A nanobody against an ArsR family transcriptional regulator

The binder covers a mostly helical surface of an ArsR family transcriptional regulator from the TACK group of archaea. The acidic start of the target's chain lies there beside a leucine-rich helix from near its other end.

Target sequence: MDLEDILSSSCRRKIIKYLAENGPTNIMQLILGIRGKYPQTNAELQILQKEDIILDQHTGRMRIIRLNKENPNTNLVLQALKLLNSGKNKNKLQK

Starting nanobody sequence: QVQLQESGGGLVQAGGSLRLSCTVSGRIGILAIMGWFRQAAGKGREFVAAMLWNGDATYHTDSVKGRFTISKDSAKNTMYLQMNSLKPEDTAVYYCAHSARLHSFSDPEKYANWGQGTQVTVSS

Computed backbone of the complex, before any changes:
Amino acid sequence: MDLEDILSSSCRRKIIKYLAENGPTNIMQLILGIRGKYPQTNAELQILQKEDIILDQHTGRMRIIRLNKENPNTNLVLQALKLLNSGKNKNKLQK
Amino acid sequence: QVQLQESGGGLVQAGGSLRLSCTVSGRIGILAIMGWFRQAAGKGREFVAAMLWNGDATYHTDSVKGRFTISKDSAKNTMYLQMNSLKPEDTAVYYCAHSARLHSFSDPEKYANWGQGTQVTVSS
Repeated sequence: MDLEDILSSSCRRKIIKYLAENGPTNIMQLILGIRGKYPQTNAELQILQKEDIILDQHTGRMRIIRLNKENPNTNLVLQALKLLNSGKNKNKLQK
Repeated sequence: QVQLQESGGGLVQAGGSLRLSCTVSGRIGILAIMGWFRQAAGKGREFVAAMLWNGDATYHTDSVKGRFTISKDSAKNTMYLQMNSLKPEDTAVYYCAHSARLHSFSDPEKYANWGQGTQVTVSS
């Protein structure tokens, strides 16, 4: 998947934004925070993990999701999201 | 289309410095990636450094980290590569490249537009 295509999904954008603002987050808090549903959110997390944008870690009974900041592509995606949301340009990618 | 023109190559002694320039004409793109690649004689094209044009993200390959610095002057639509502490193994044709789409920095196949190249030769 091209990095720009990662940003074409509303759900993926919400996940990335939430994690950037809140840091490492358990799966239930993430789902509630983005007003999502488990099956859809889980499917999008699998895509983001395959692209190395997030880390999905099971620690005991906890499932913690975090941005993979060791991957330079993660910073690219974050900065691209900022560019798309700033000012009058925020709808160009969606069209 | 985007058109790219490199300048600033030349012959320099080991330990010396050069600054390469890449002037960009046309529509760069809001999510554009600009990069520097090099190709030594008989070898494939090697990633050197890249940047997100409208952001702060930059990336340098390990062998040039600390010696080379990518930068830009947005008013002049010009990207630079400042090359310090040059070594004979830095001898190559240097290319600037552009992608209008957001891609991984280091993959040459993702860059759609390329300059003609400028020769850098580092003598011992």

Numbering is sequential along each chain, rather than following an antibody scheme. All structures and outcomes here are computed predictions of the interface, not measurements. Each variant is made from the template, the best design so far, and compared with it.

1. For the I30F/L31H variant, predicted affinity falls steeply. In the template's CDR1, I30 only grazes the target's L83, while L31 nestles against E4, A80, L83 and L84. The variant has no reliable placement on the target. Polar histidine probably suits this largely greasy patch poorly, though the bulkier F30 may share the blame.

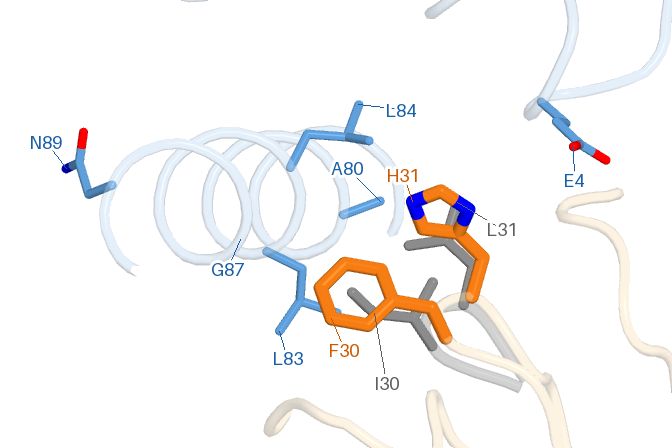
I30F/L31H near the target's E4, A80, L83 and L84, with old side chains gray, new ones orange and target residues blue. In every panel, a dashed line is a polar contact in that particular model; the text counts only contacts that most of the models share.

2. If L102N/F105G is engineered into CDR3, the target is expected to find the binder a far looser partner. The binder's L102 lies against the target's L3, E4, L76 and A80 and hydrogen-bonds to E4 through its backbone, while F105 covers L76. A polar amide and a glycine offer little to those nonpolar side chains, which may explain why no dependable binding geometry emerges.

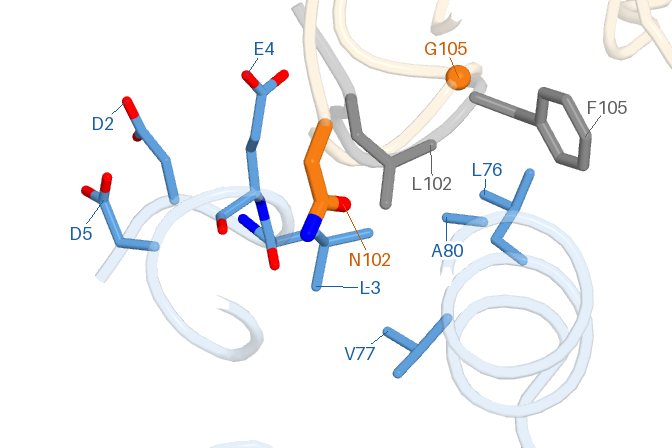
L102N/F105G laid onto the earlier design's pose, near the target's L3, E4, L76 and A80.

3. H103S/S104R/F105W renders the binder stickier in the prediction. S103 gives up histidine's packing on the target's D2. R104, where serine made only glancing contact, lies along the target's L3 and N73, forms a salt bridge with E51 and hydrogen-bonds to the M1 backbone. W105 keeps the target's L76 covered and adds packing and hydrogen bonds at P72 and N73. These gains apparently outweigh the loss of backbone hydrogen bonds from the binder's D56 and A57 to the target's Q79. This variant becomes the template.

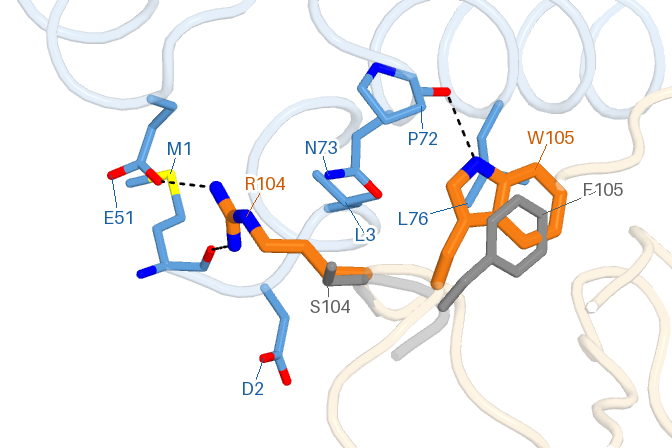
S104R and F105W among the target's M1, L3, E51, P72, N73 and L76.

4. From what the model says, N54A/A100G likely enhances binding. In CDR2, A54 rests on the target's L83 as asparagine did, and a methyl group may be the better neighbor for leucine. In CDR3, G100 loses a faint touch on the target's E4, and R101 loses its salt bridge to that residue. The contacts do not clearly explain the gain. Both mutations are carried forward.

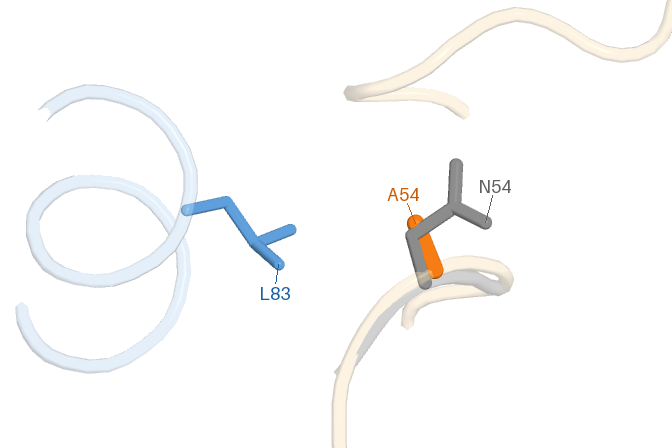
N54A beside the target's L83.

5. With R104I/K110R, computed affinity drops sharply. Isoleucine cannot reproduce R104's salt bridge to the target's E51 or its side-chain hydrogen bonding. At binder position 110, where lysine pairs with the target's D2, arginine at least keeps the charge. R104I is thus the likelier culprit, but the variant cannot be placed with confidence, so this is chemical inference only.

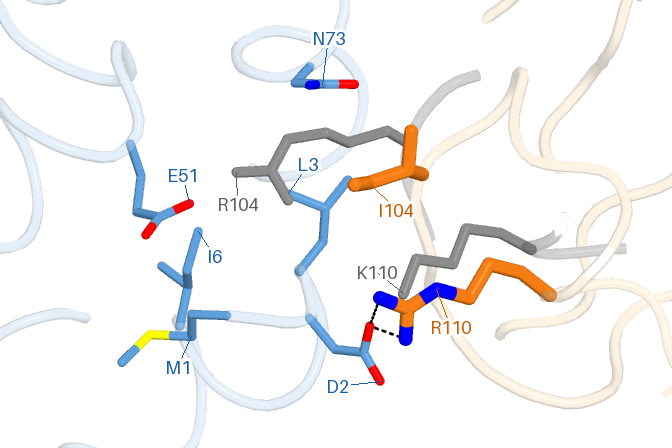
R104I/K110R, with the target's M1, D2, L3 and E51.

6. Given R104S/W105F, the binder is predicted to be a much looser partner. These starting residues make their old, limited contacts: S104 skims the target's L3 and N73, and F105 packs only against L76. The links to the target's M1, E51 and P72 vanish, although the binder's D56 regains its bond to Q79. S103 is still present, so it seems insufficient to deliver the gain of variant 3.

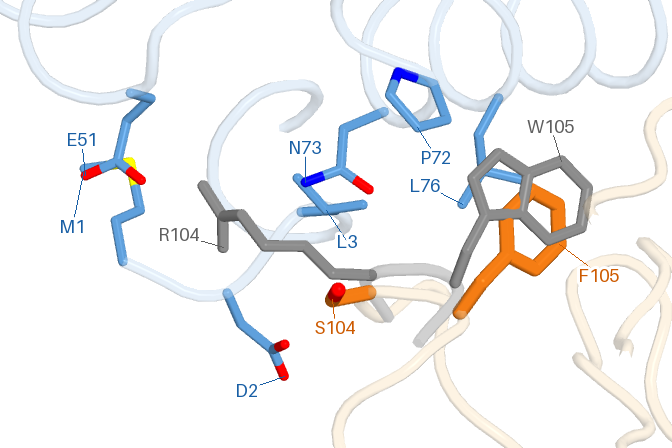
R104S/W105F near the target's M1, L3, E51, P72, N73 and L76.

7. S103H/R104S/W105F leaves the modelled binder far less sticky. Positions 104 and 105 lose the same contacts as in variant 6. The restored H103 hydrogen-bonds to the target's D2, and the binder's D56 and A57 both bond to Q79 again. These bonds appear to be poor compensation for the reach of arginine and the broad ring of tryptophan.

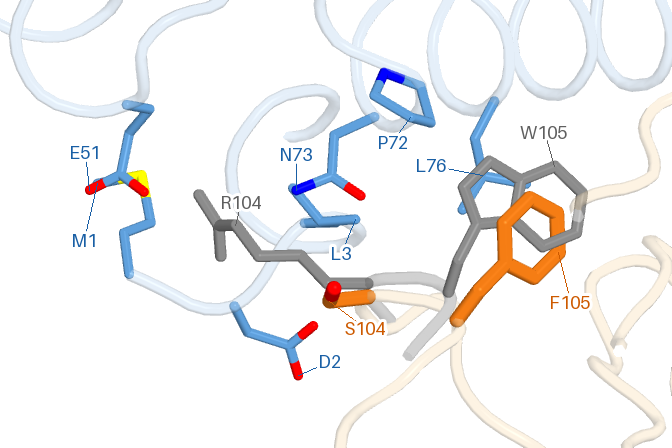
R104S and W105F, with the target's D2, L3, E51, P72 and L76.

8. The model suggests that R101Q/S103A/R104T greatly diminishes binding. Q101 still leans on the target's E4 but has no charge to pair with D2 and D5. T104 keeps the packing on the target's L3 and N73 but loses M1 and E51, while A103 stays peripheral. The binder's L102 also loses its hydrogen bonds to E4. Removing two positive charges from a loop facing acidic residues is a plausible cause, and keeping W105 does not prevent the decline.

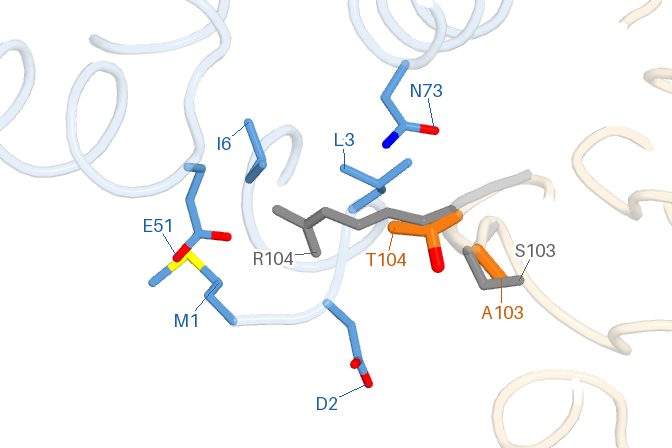
S103A and R104T near the target's M1, D2, L3, E51 and N73.

9. For I30S/R104S/W105L, predicted affinity is much lower. S30 brushes the target's L83 just as isoleucine did. S104 makes no lasting contact, and L105 retains only the target's L76. The binder's Y59 gains hydrogen bonds to the target's N75 and L76, but L31 slips off L83. The lost CDR3 contacts look like the main cost.

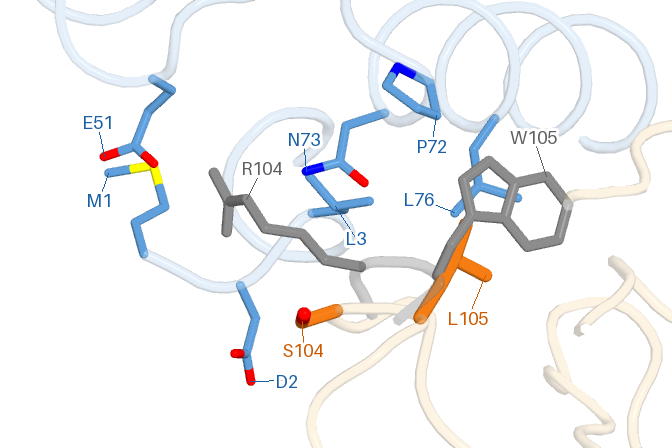
R104S and W105L among the target's M1, L3, E51, P72, N73 and L76.

10. With Y59M built into CDR2, the target is expected to hold the binder far more loosely. Tyrosine packs against the target's P72, whereas methionine hardly reaches it. Aromatic faces stack well on proline rings, and a flexible chain is probably a weak substitute. The effects spread: the binder's L31 leaves the target's E4 and L83, and R104 leaves N73, although D56 and A57 regain bonds to Q79. As a lone mutation, this ties the loss to position 59.

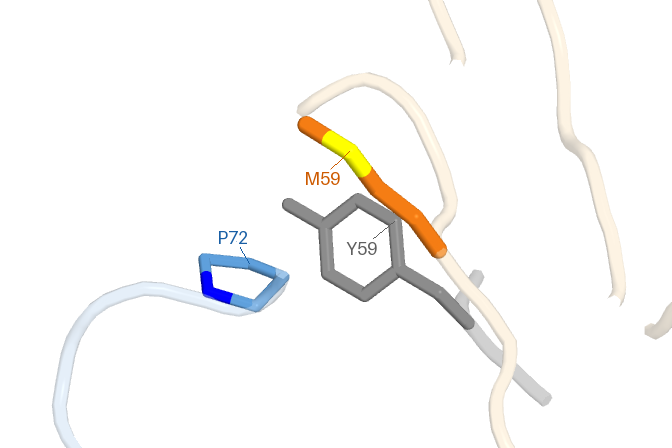
Y59M beside the target's P72.

11. P108I makes the binder stickier, according to the computation. Neither residue at this CDR3 position has sustained contact with the target. Elsewhere, the binder's R101 recovers its salt bridge to the target's E4, while K110 loses its bridge to D2 and L31 its packing on E4. Replacing a rigid proline may let the loop settle differently, but the contacts give no clear explanation. I108 joins the template.

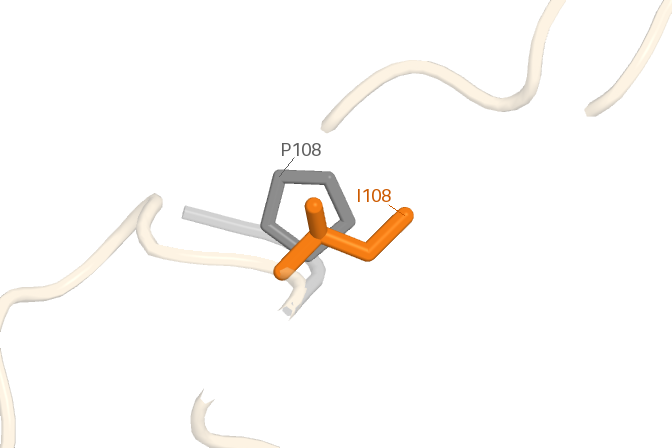
P108I, with no target residue close enough to be drawn.

12. By the model's account, S106T/A112N likely strengthens binding. Neither CDR3 position touches the target steadily, before or after. However, the binder's R104 adds a hydrogen bond to the backbone of the target's E51, K110 packs against D2, and L31 returns to E4. The effect is presumably indirect, through loop shape, and cannot be assigned to either mutation alone. Both are kept.

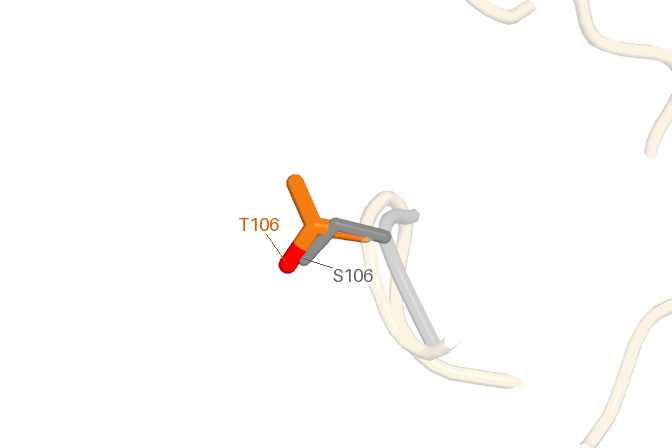
S106T, with no target residue near enough to appear.

13. For L102Y/R104P/K110D, computed affinity falls a long way. No trustworthy arrangement of the complex is found, and each mutation has a plausible cost. Tyrosine may be too large for L102's seat among the target's L3, L76 and A80. Proline removes R104's charge and restricts the backbone, and D110 puts a negative charge where lysine paired with the target's acidic D2.

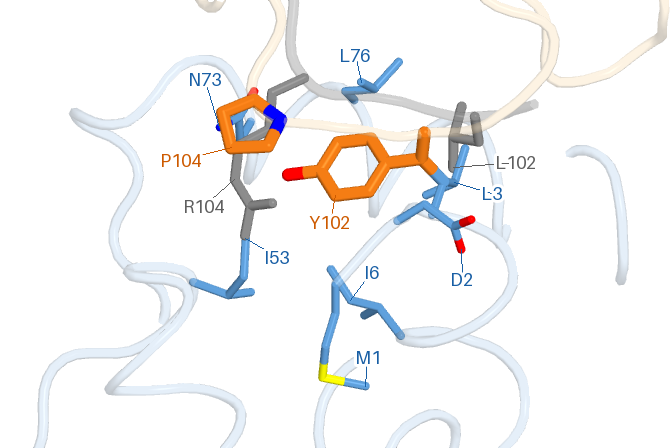
L102Y and R104P near the target's M1, D2, L3, N73 and L76.

14. Adding S103F/W105L/T106S gives what is predicted to be a much looser partner. Despite its size, F103 only grazes the target's D2, L3 and L76, and S106 makes no steady contact. L105 covers the target's L76 but loses P72 and N73, and the binder's R104 also lifts off N73. Arginine remains in this variant, which suggests that tryptophan contributes in its own right, although the other two mutations may matter too.

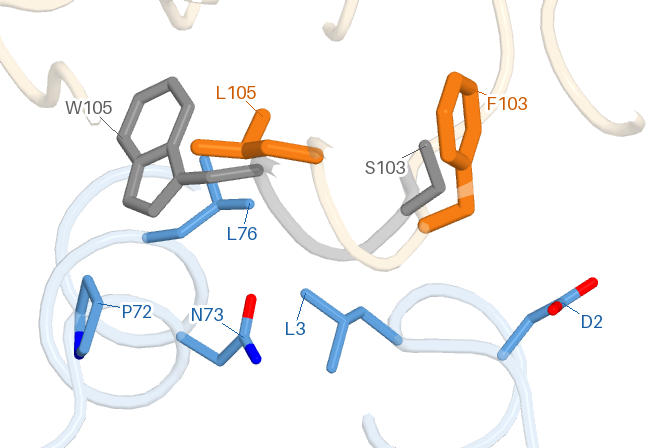
S103F and W105L near the target's D2, L3, P72, N73 and L76.

15. A57V/Y59F leaves the binder about as sticky as before in the prediction. V57 adds the target's N75 to alanine's contacts with L76 and Q79, and F59 packs against P72 as tyrosine did. Set beside Y59M, this suggests that the ring matters more than the hydroxyl, though V57 could be masking a small cost. The template stays as it is.

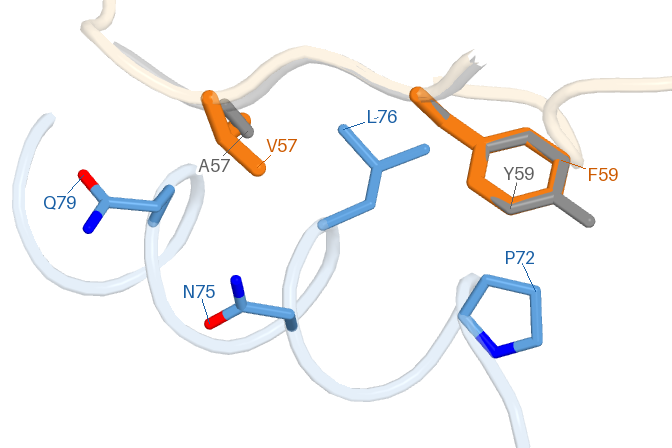
A57V/Y59F beside the target's P72, N75, L76 and Q79.

16. The model indicates that R104S/W105L likely weakens binding greatly. S104 loses the target's M1 and E51, and L105 keeps only L76. The binder's I33, A57 and K110 also lose packing. This echoes variant 9 without I30S, so the CDR3 pair is enough for a large predicted loss. The binder's D56 again bonds to the target's Q79, to little apparent benefit.

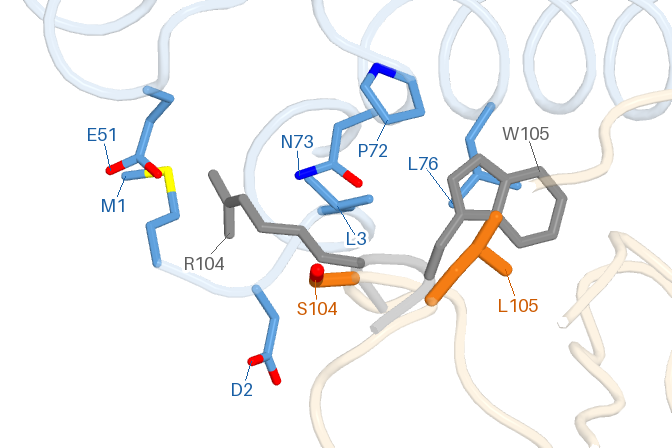
R104S/W105L, with the target's M1, L3, E51, P72, N73 and L76.

The best design overall is variant 12, carrying N54A/A100G/H103S/S104R/F105W/S106T/P108I/A112N. Its interface is modelled with confidence, and it is predicted to bind far better than the starting nanobody.

Final sequence: QVQLQESGGGLVQAGGSLRLSCTVSGRIGILAIMGWFRQAAGKGREFVAAMLWAGDATYHTDSVKGRFTISKDSAKNTMYLQMNSLKPEDTAVYYCAHSGRLSRWTDIEKYNNWGQGTQVTVSS

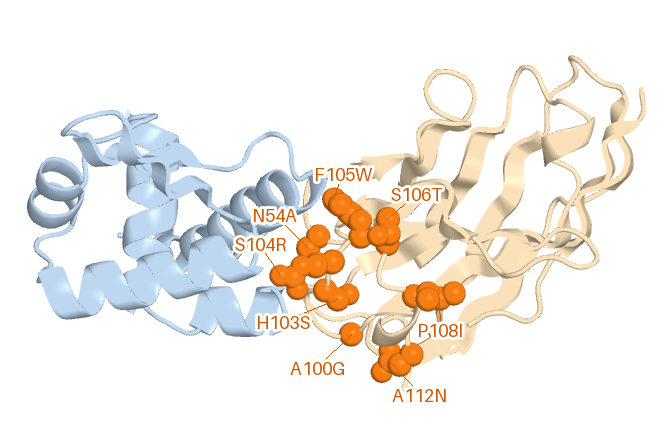
The whole final complex, with the target pale blue, the binder pale orange and side chains that differ from the start as orange spheres.

The predictions favor a binder that meets this target's leucines with nonpolar side chains and its acidic residues with positive charge. The binder's L31 and L102 cover the patch formed by the target's L3, L76, A80, L83 and L84, supported by I33, L52, A54 and A57. R101 and K110 face the target's D2, E4 and D5, and R104 reaches E51 and the M1 backbone. Around the target's P72, the preference is for aromatic rings: tryptophan at binder position 105, and tyrosine or probably phenylalanine at 59. Most of these preferences are inferred from mutations made together.

The changes to avoid are polar or bulkier replacements for L31 and L102, loss of the positive charges, shrinking W105 and removing the ring at 59. Backbone hydrogen bonds to the target's Q79 are a poor guide, since they often return in variants predicted to bind much worse. CDR3 positions away from the target also deserve attention, as I108 and the T106/N112 pair improve predicted binding without steady contacts of their own.